The target was a bacterial putative transcriptional regulator with C-terminal CBS domains, possibly represented here by a single domain.

Target sequence: MSIAFEKLKARLLANPKVKAEYDALAPEFEIAAELLRARLRAGLSQAELAARMGTSQSTIARLENGQTLPSTKTLLRFAEATGSKMHVRLSAA

Starting binder sequence: MKYEKLEKAFEETYSEEDKEFYEEHEDYLEELIEEAIKTGDPKEIAKIVFLIFLFGDLEYHFENQ

Predicted complex (target, then binder):
Amino acid sequence: MSIAFEKLKARLLANPKVKAEYDALAPEFEIAAELLRARLRAGLSQAELAARMGTSQSTIARLENGQTLPSTKTLLRFAEATGSKMHVRLSAA
Amino acid sequence: MKYEKLEKAFEETYSEEDKEFYEEHEDYLEELIEEAIKTGDPKEIAKIVFLIFLFGDLEYHFENQ
Repeated sequence: MSIAFEKLKARLLANPKVKAEYDALAPEFEIAAELLRARLRAGLSQAELAARMGTSQSTIARLENGQTLPSTKTLLRFAEATGSKMHVRLSAA
Repeated sequence: MKYEKLEKAFEETYSEEDKEFYEEHEDYLEELIEEAIKTGDPKEIAKIVFLIFLFGDLEYHFENQ
């Protein structure tokens, strides 16, 4: 089952147009993945985190699946609500 | 939008930290993958690749509880 998804993922990324779009979105995807991990690490449901942040559960879901690019203020609030510390780094390419 | 079912499933299942989350929505994920591939749109397909990765993270989390 998970093997089928890994093979499918590799096949989809083999298409250069898909790869190019994926690479263009990678920074947004990485932010979304870090937000999900922070919430899970804190042991919070989306509803509980939304309550702490004064927002809706669906807003949390869209941030965590990469549909909404968070502002820096939202990232700081998310980090505070999950007991995380925000660090930002821009590295040479 | 076509991700509404997935978004709703996240909302409903995350409140429990449910070990069954991945298994309950596997068929739904396959449906989303097929729909994205049918579009032929590289951007939509790239989003599905990320969703596959995201579900892998959830599976890992539940397996290590």

All structures and binding changes described here were predicted by computation, not observed experimentally.

## Candidate 1

For binder Leu58 to Tyr, the predicted direction of binding was essentially flat. Leu58, in helix 3, had packed against target Leu36, whereas tyrosine found no stable partner. The binder shifted and its Lys47 gained a backbone hydrogen bond with target Gln67, possibly offsetting the loss. The starting design remained the reference.

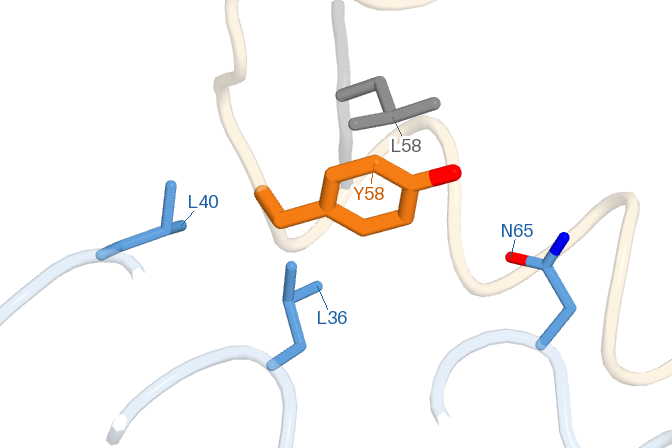
Binder Leu58 to Tyr near target Leu36, Leu40 and Asn65, with the old side chain gray, the new one orange and target residues blue. In every panel, a dashed line is a polar contact in that particular model; the text counts only contacts that most of the models share.

## Candidate 2

Binder Glu11 to Asn made little difference to predicted binding. Neither side chain at this helix 1 position engaged the target steadily, and the substitution was not kept.

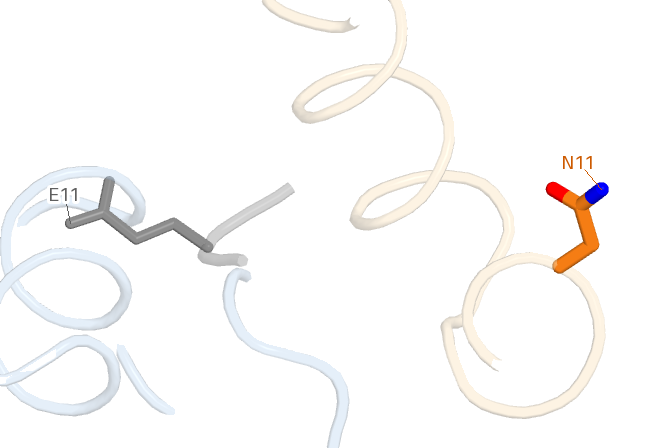
Binder Glu11 to Asn, with the old binder overlaid on the new pose and no target residue nearby.

## Candidate 3

Binder Tyr3 to Gln with Phe50 to Thr was predicted to be affinity-reducing. Loop residue Tyr3 had lacked stable contacts, while Phe50, in helix 3, had packed against target Phe29, Ala32 and Asn65. Threonine may have been too small to replace the ring, but the variant could not be placed reliably and neither substitution was tested alone. Both were discarded.

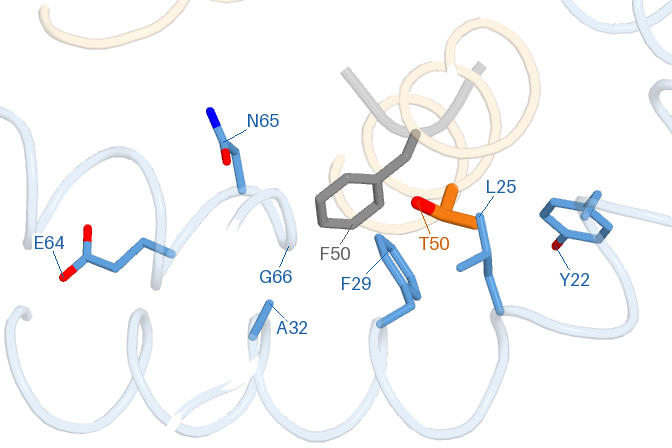
Binder Phe50 to Thr, with target Tyr22, Phe29, Ala32 and Asn65.

## Candidate 4

Binder Phe53 to Asp strengthened predicted binding. The phenylalanine, in helix 3, had only grazed target Ala33 and Arg37. In a shifted pose, aspartate formed a salt bridge with target Lys9 and a hydrogen bond with target Tyr22, while binder Glu59 hydrogen-bonded to the backbone of target Ser2. Exchanging an underused ring for a carboxylate with complementary partners probably explained the gain. This candidate became the reference.

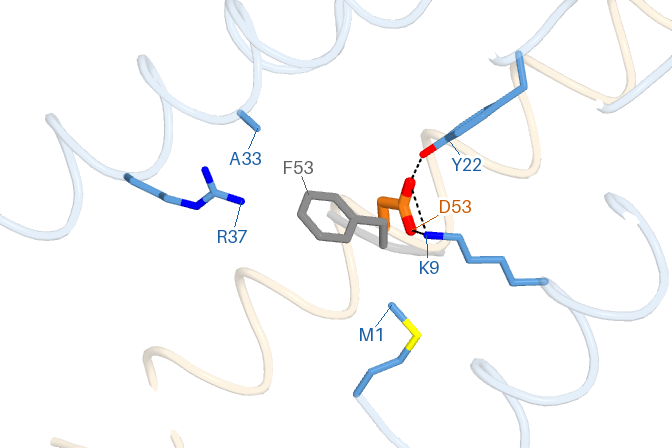
Binder Phe53 to Asp, with target Lys9, Tyr22, Ala33 and Arg37.

## Candidate 5

The binder Phe50 to His variant was predicted to bind better. Phenylalanine had packed against target Phe29, Ala32 and Asn65; histidine lay against target Tyr22, Leu25, Ala26 and Phe29 and hydrogen-bonded to the Tyr22 backbone. Binder Leu54 also exchanged target Leu36 for Phe29. The site appeared to suit a ring that could both pack and make a polar bond, and His50 was carried forward.

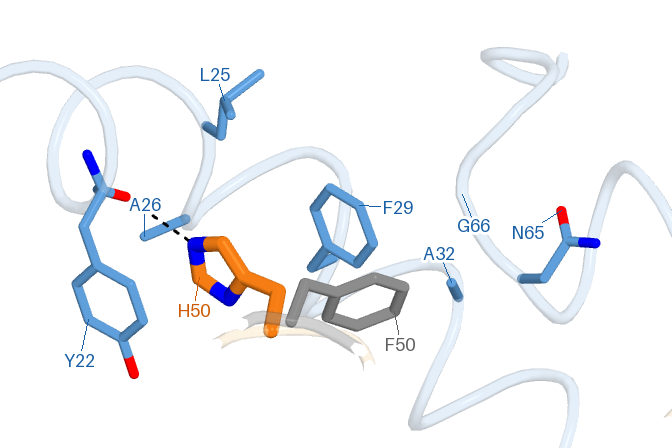
Binder Phe50 to His, with target Tyr22, Leu25, Ala26 and Phe29.

## Candidate 6

Binder Tyr14 to Leu, assessed against the target, gave no appreciable change in predicted affinity. In the reference, this loop tyrosine hydrogen-bonded to target Arg39 and packed against target Arg39 and Leu40. Leucine retained none of this, suggesting that these contacts contributed little in that pose. Tyr14 was kept.

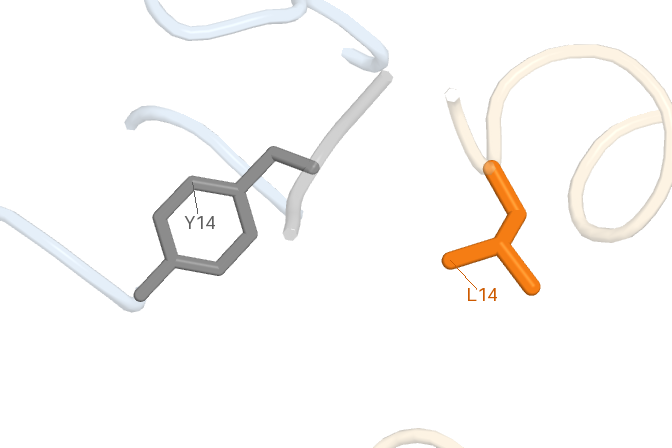
Binder Tyr14 to Leu, with the old binder overlaid on the new pose and no target residue nearby.

## Candidate 7

For binder Glu26 to Gln with Glu59 to His, predicted binding moved neither up nor down appreciably. Position 26, in helix 2, had no stable contact before or after. Glu59, in helix 3, had only brushed target Met1 and Ser2, so little was lost when histidine failed to engage them. The reference was unchanged.

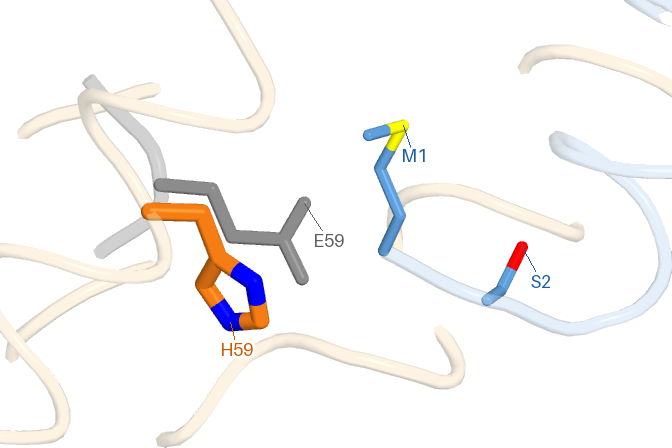
Binder Glu59 to His, with target Met1 and Ser2.

## Candidate 8

Binder Leu58 to Gly scarcely affected predicted binding. Packing against target Leu36 disappeared and the pose shifted, separating binder Val49, Leu54 and His61 from target Leu13, Phe29 and Leu40, respectively. Binder Glu11 gained a hydrogen bond to target Gln57. As with tyrosine, the Leu36 contact seemed dispensable, but the substitution was not adopted.

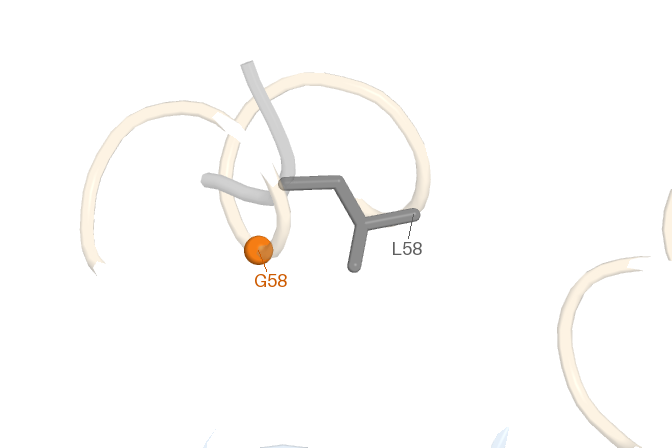
Binder Leu58 to Gly, with the old binder overlaid on the new pose and no target residue nearby.

## Candidate 9

Binder Ile52 to Leu was predicted to be affinity-neutral. This helix 3 position lost its contact with target Met1 but still packed against target Phe5, which apparently accepted either aliphatic isomer. Ile52 was retained.

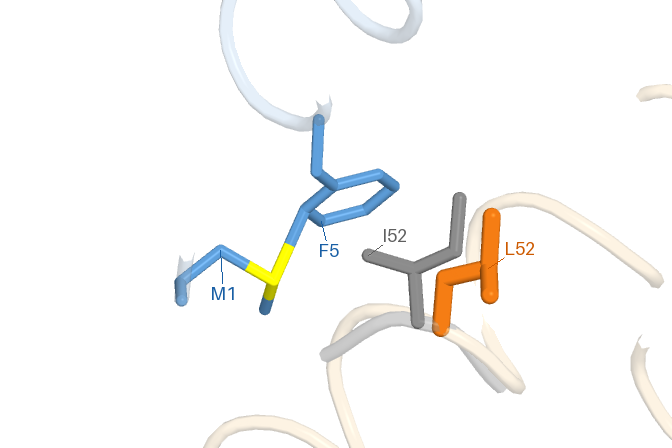
Binder Ile52 to Leu, with target Met1 and Phe5.

## Candidate 10

Binder Gly56 to Phe left predicted binding about the same. Glycine, in helix 3, had hardly reached target Met1, whereas the ring packed against target Met1 and Phe5. Binder Glu11 and Glu26 gained contacts with target Gln46 and Ser2, respectively, but binder Ile52 lost target Met1 and binder Val49 lost target Leu13. These changes may have cancelled, and the reference stood.

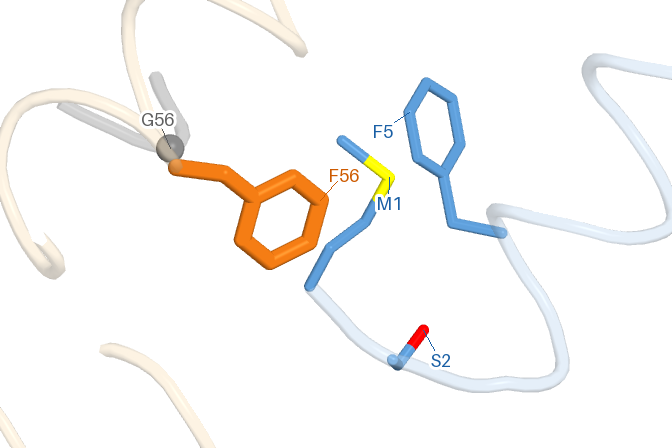
Binder Gly56 to Phe, with target Met1, Ser2 and Phe5.

## Candidate 11

The variant combining binder Val49 to Pro and Asp57 to Ile, both in helix 3, was predicted to bind better. Proline kept valine's packing against target Lys9, Leu13 and Tyr22, though not Leu12. Isoleucine replaced a salt bridge to target Arg37 with packing against target Ala33, Leu36 and Arg37.

The pose shifted: binder Ile37 left target Leu12, binder His25 reached target Glu64, and binder His25 and Tyr28 met target Asn65. Broader nonpolar coverage or a proline-induced adjustment of the helix could have helped, but their effects were not separated. This candidate became the reference.

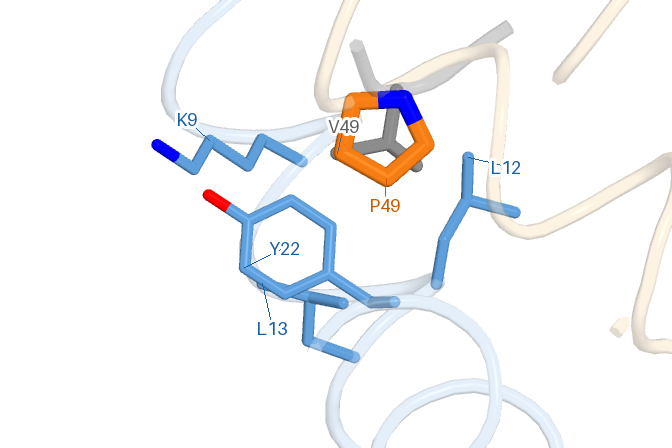
Binder Val49 to Pro, with target Lys9, Leu12, Leu13 and Tyr22.

## Candidate 12

Binder Glu26 to Ala with Lys43 to Arg gave a gain in predicted affinity. Position 26 still had no stable partner. In helix 3, lysine had only packed against target Glu21; arginine added a salt bridge to it and packing against target Leu25. Binder Phe21 and Leu29 gained contacts with target Gln46 and Phe5, respectively, while binder His25 lost target Glu64. Arginine's longer reach offered a plausible explanation, although neither substitution was isolated. Both were carried forward.

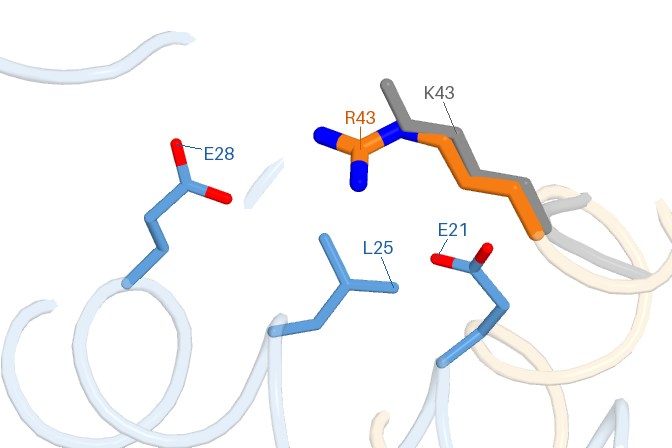
Binder Lys43 to Arg, with target Glu21, Leu25 and Glu28.

## Candidate 13

For binder Tyr14 to Leu with Ser15 to Ala, the predicted direction of binding was downward. Neither loop position held a stable target contact in the reference or the variant, so contacts did not explain the decline. The pair was discarded.

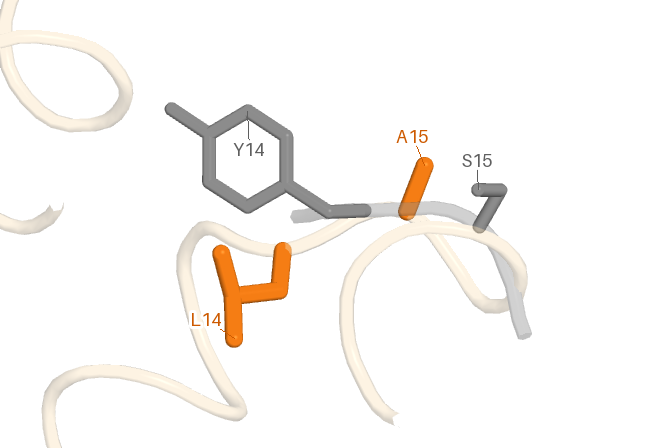
Binder Tyr14 to Leu and Ser15 to Ala, with no target residue nearby.

## Candidate 14

Binder Phe21 to Asp with Ile52 to Met impaired predicted binding. Phe21, in helix 2, had packed against target Leu36, Gln46 and Glu64, all of which aspartate lost. Methionine preserved isoleucine's contacts with target Met1, Phe5, Leu8 and Lys9. Binder Asp53 gained target Met1, while binder Leu29 lost target Phe5. Removal of the ring seemed the likelier cause, though it was not isolated. Neither substitution was kept.

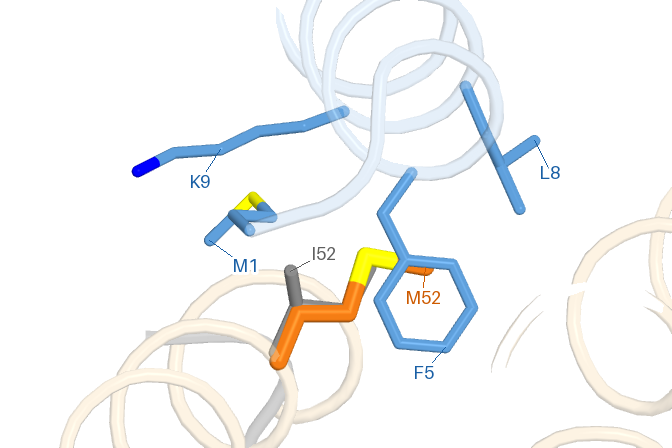
Binder Ile52 to Met, with target Met1, Phe5, Leu8 and Lys9.

## Candidate 15

Binder Glu17 to Tyr with Arg43 to Asn was predicted to be strongly affinity-reducing. Glu17, in helix 2, had skimmed target Ala47 and Gln57; tyrosine packed against target Leu36 and Glu64, both partners of binder Phe21. Asparagine still touched and hydrogen-bonded to target Glu21, but lost the salt bridge and target Leu25.

In the shifted pose, binder Glu16 hydrogen-bonded to target Gln57, but binder Phe21 lost target Gln46, and binder His25 and Tyr28 lost target Asn65. The lost charge pair and the rearranged helix 2 contacts may both have contributed. The reference was retained.

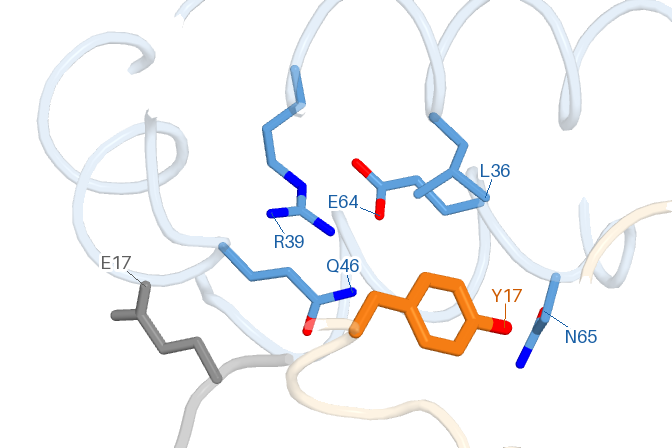
Binder Glu17 to Tyr near target Leu36, Gln46 and Glu64, with the old binder overlaid on the new pose.

## Candidate 16

Binder Tyr14 to Leu, alone on the current reference, weakened predicted binding. Neither residue engaged the target steadily, and a new contact between binder Ala46 and target Val18 did not explain the decline. The same substitution had been neutral in candidate 6, suggesting that its effect depended on the surrounding design. It was not adopted.

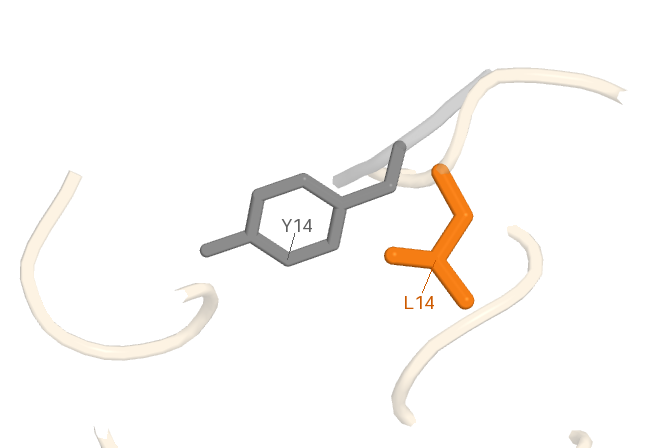
Binder Tyr14 to Leu, with no target residue nearby.

## Candidate 17

The variant combining binder Phe21 to Asn and Ile48 to Leu was predicted to bind worse. Asparagine traded the ring's packing against target Leu36, Gln46 and Glu64 for a hydrogen bond to target Arg39. Position 48, in helix 3, still packed against target Leu12. Binder Ala46, Pro49 and Leu51 gained target Val18, Leu12 and Phe29, respectively. As in candidate 14, a small polar residue seemed a poor replacement for Phe21, although a second substitution again prevented firm attribution. Both were discarded.

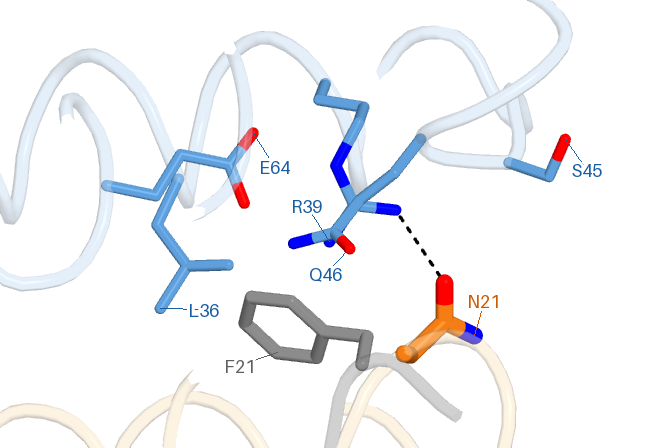
Binder Phe21 to Asn, with target Leu36, Arg39, Gln46 and Glu64.

## Candidate 18

Binder Glu30 to His gave a loss in predicted affinity. This helix 2 position had no stable target contact with either side chain. Binder Phe21 and Leu29 lost target Gln46 and Phe5, respectively, while binder Ala46 and Pro49 gained target Val18 and Leu12, suggesting an indirect effect. The substitution was not kept.

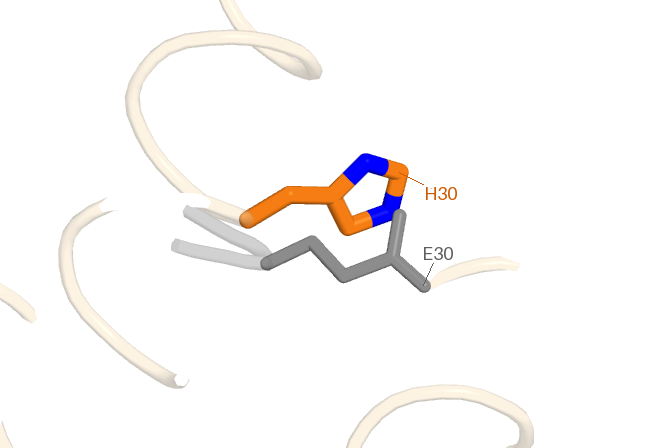
Binder Glu30 to His, with no target residue nearby.

## Final design and target preferences

Candidate 12 was the best design overall, with a confidently modelled interface and far better predicted binding than the start. It carried Glu26 to Ala, Lys43 to Arg, Val49 to Pro, Phe50 to His, Phe53 to Asp and Asp57 to Ile.

Final binder sequence: MKYEKLEKAFEETYSEEDKEFYEEHADYLEELIEEAIKTGDPREIAKIPHLIDLFGILEYHFENQ

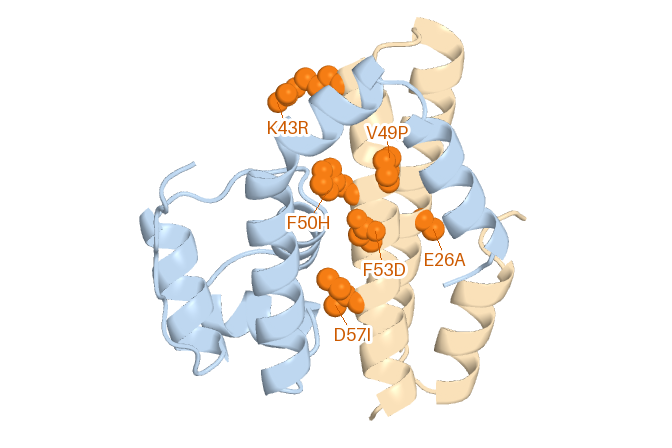
The final complex, with the target pale blue, the binder pale orange and side chains differing from the start as orange spheres.

The predictions favored an interface carried mainly by binder helix 3, with well-matched polar groups amid nonpolar packing. The clearest preferences, each from a single substitution, were a carboxylate at binder position 53 for target Lys9 and Tyr22, and a hydrogen-bonding ring at position 50 for the target's Tyr22 backbone and Phe29. Paired substitutions supported a long cationic side chain at binder position 43 for target Glu21, proline at 49 against target Leu13 and Tyr22, and an aliphatic residue at 57 against target Ala33, Leu36 and Arg37. Binder Ile45, Ile48 and Ile52 covered the target's hydrophobic surface around Phe5, Leu12 and Val18, while Phe21 in binder helix 2 packed against target Leu36, Gln46 and Glu64.

The predictions disfavored variants with small polar residues at binder positions 21 or 43, or threonine at 50, although each included a second substitution. Added bulk at binder positions 56 or 58 brought no predicted benefit. In the final design, the predictions also favored leaving binder Tyr14 and Glu30 in place, even though neither touched the target steadily.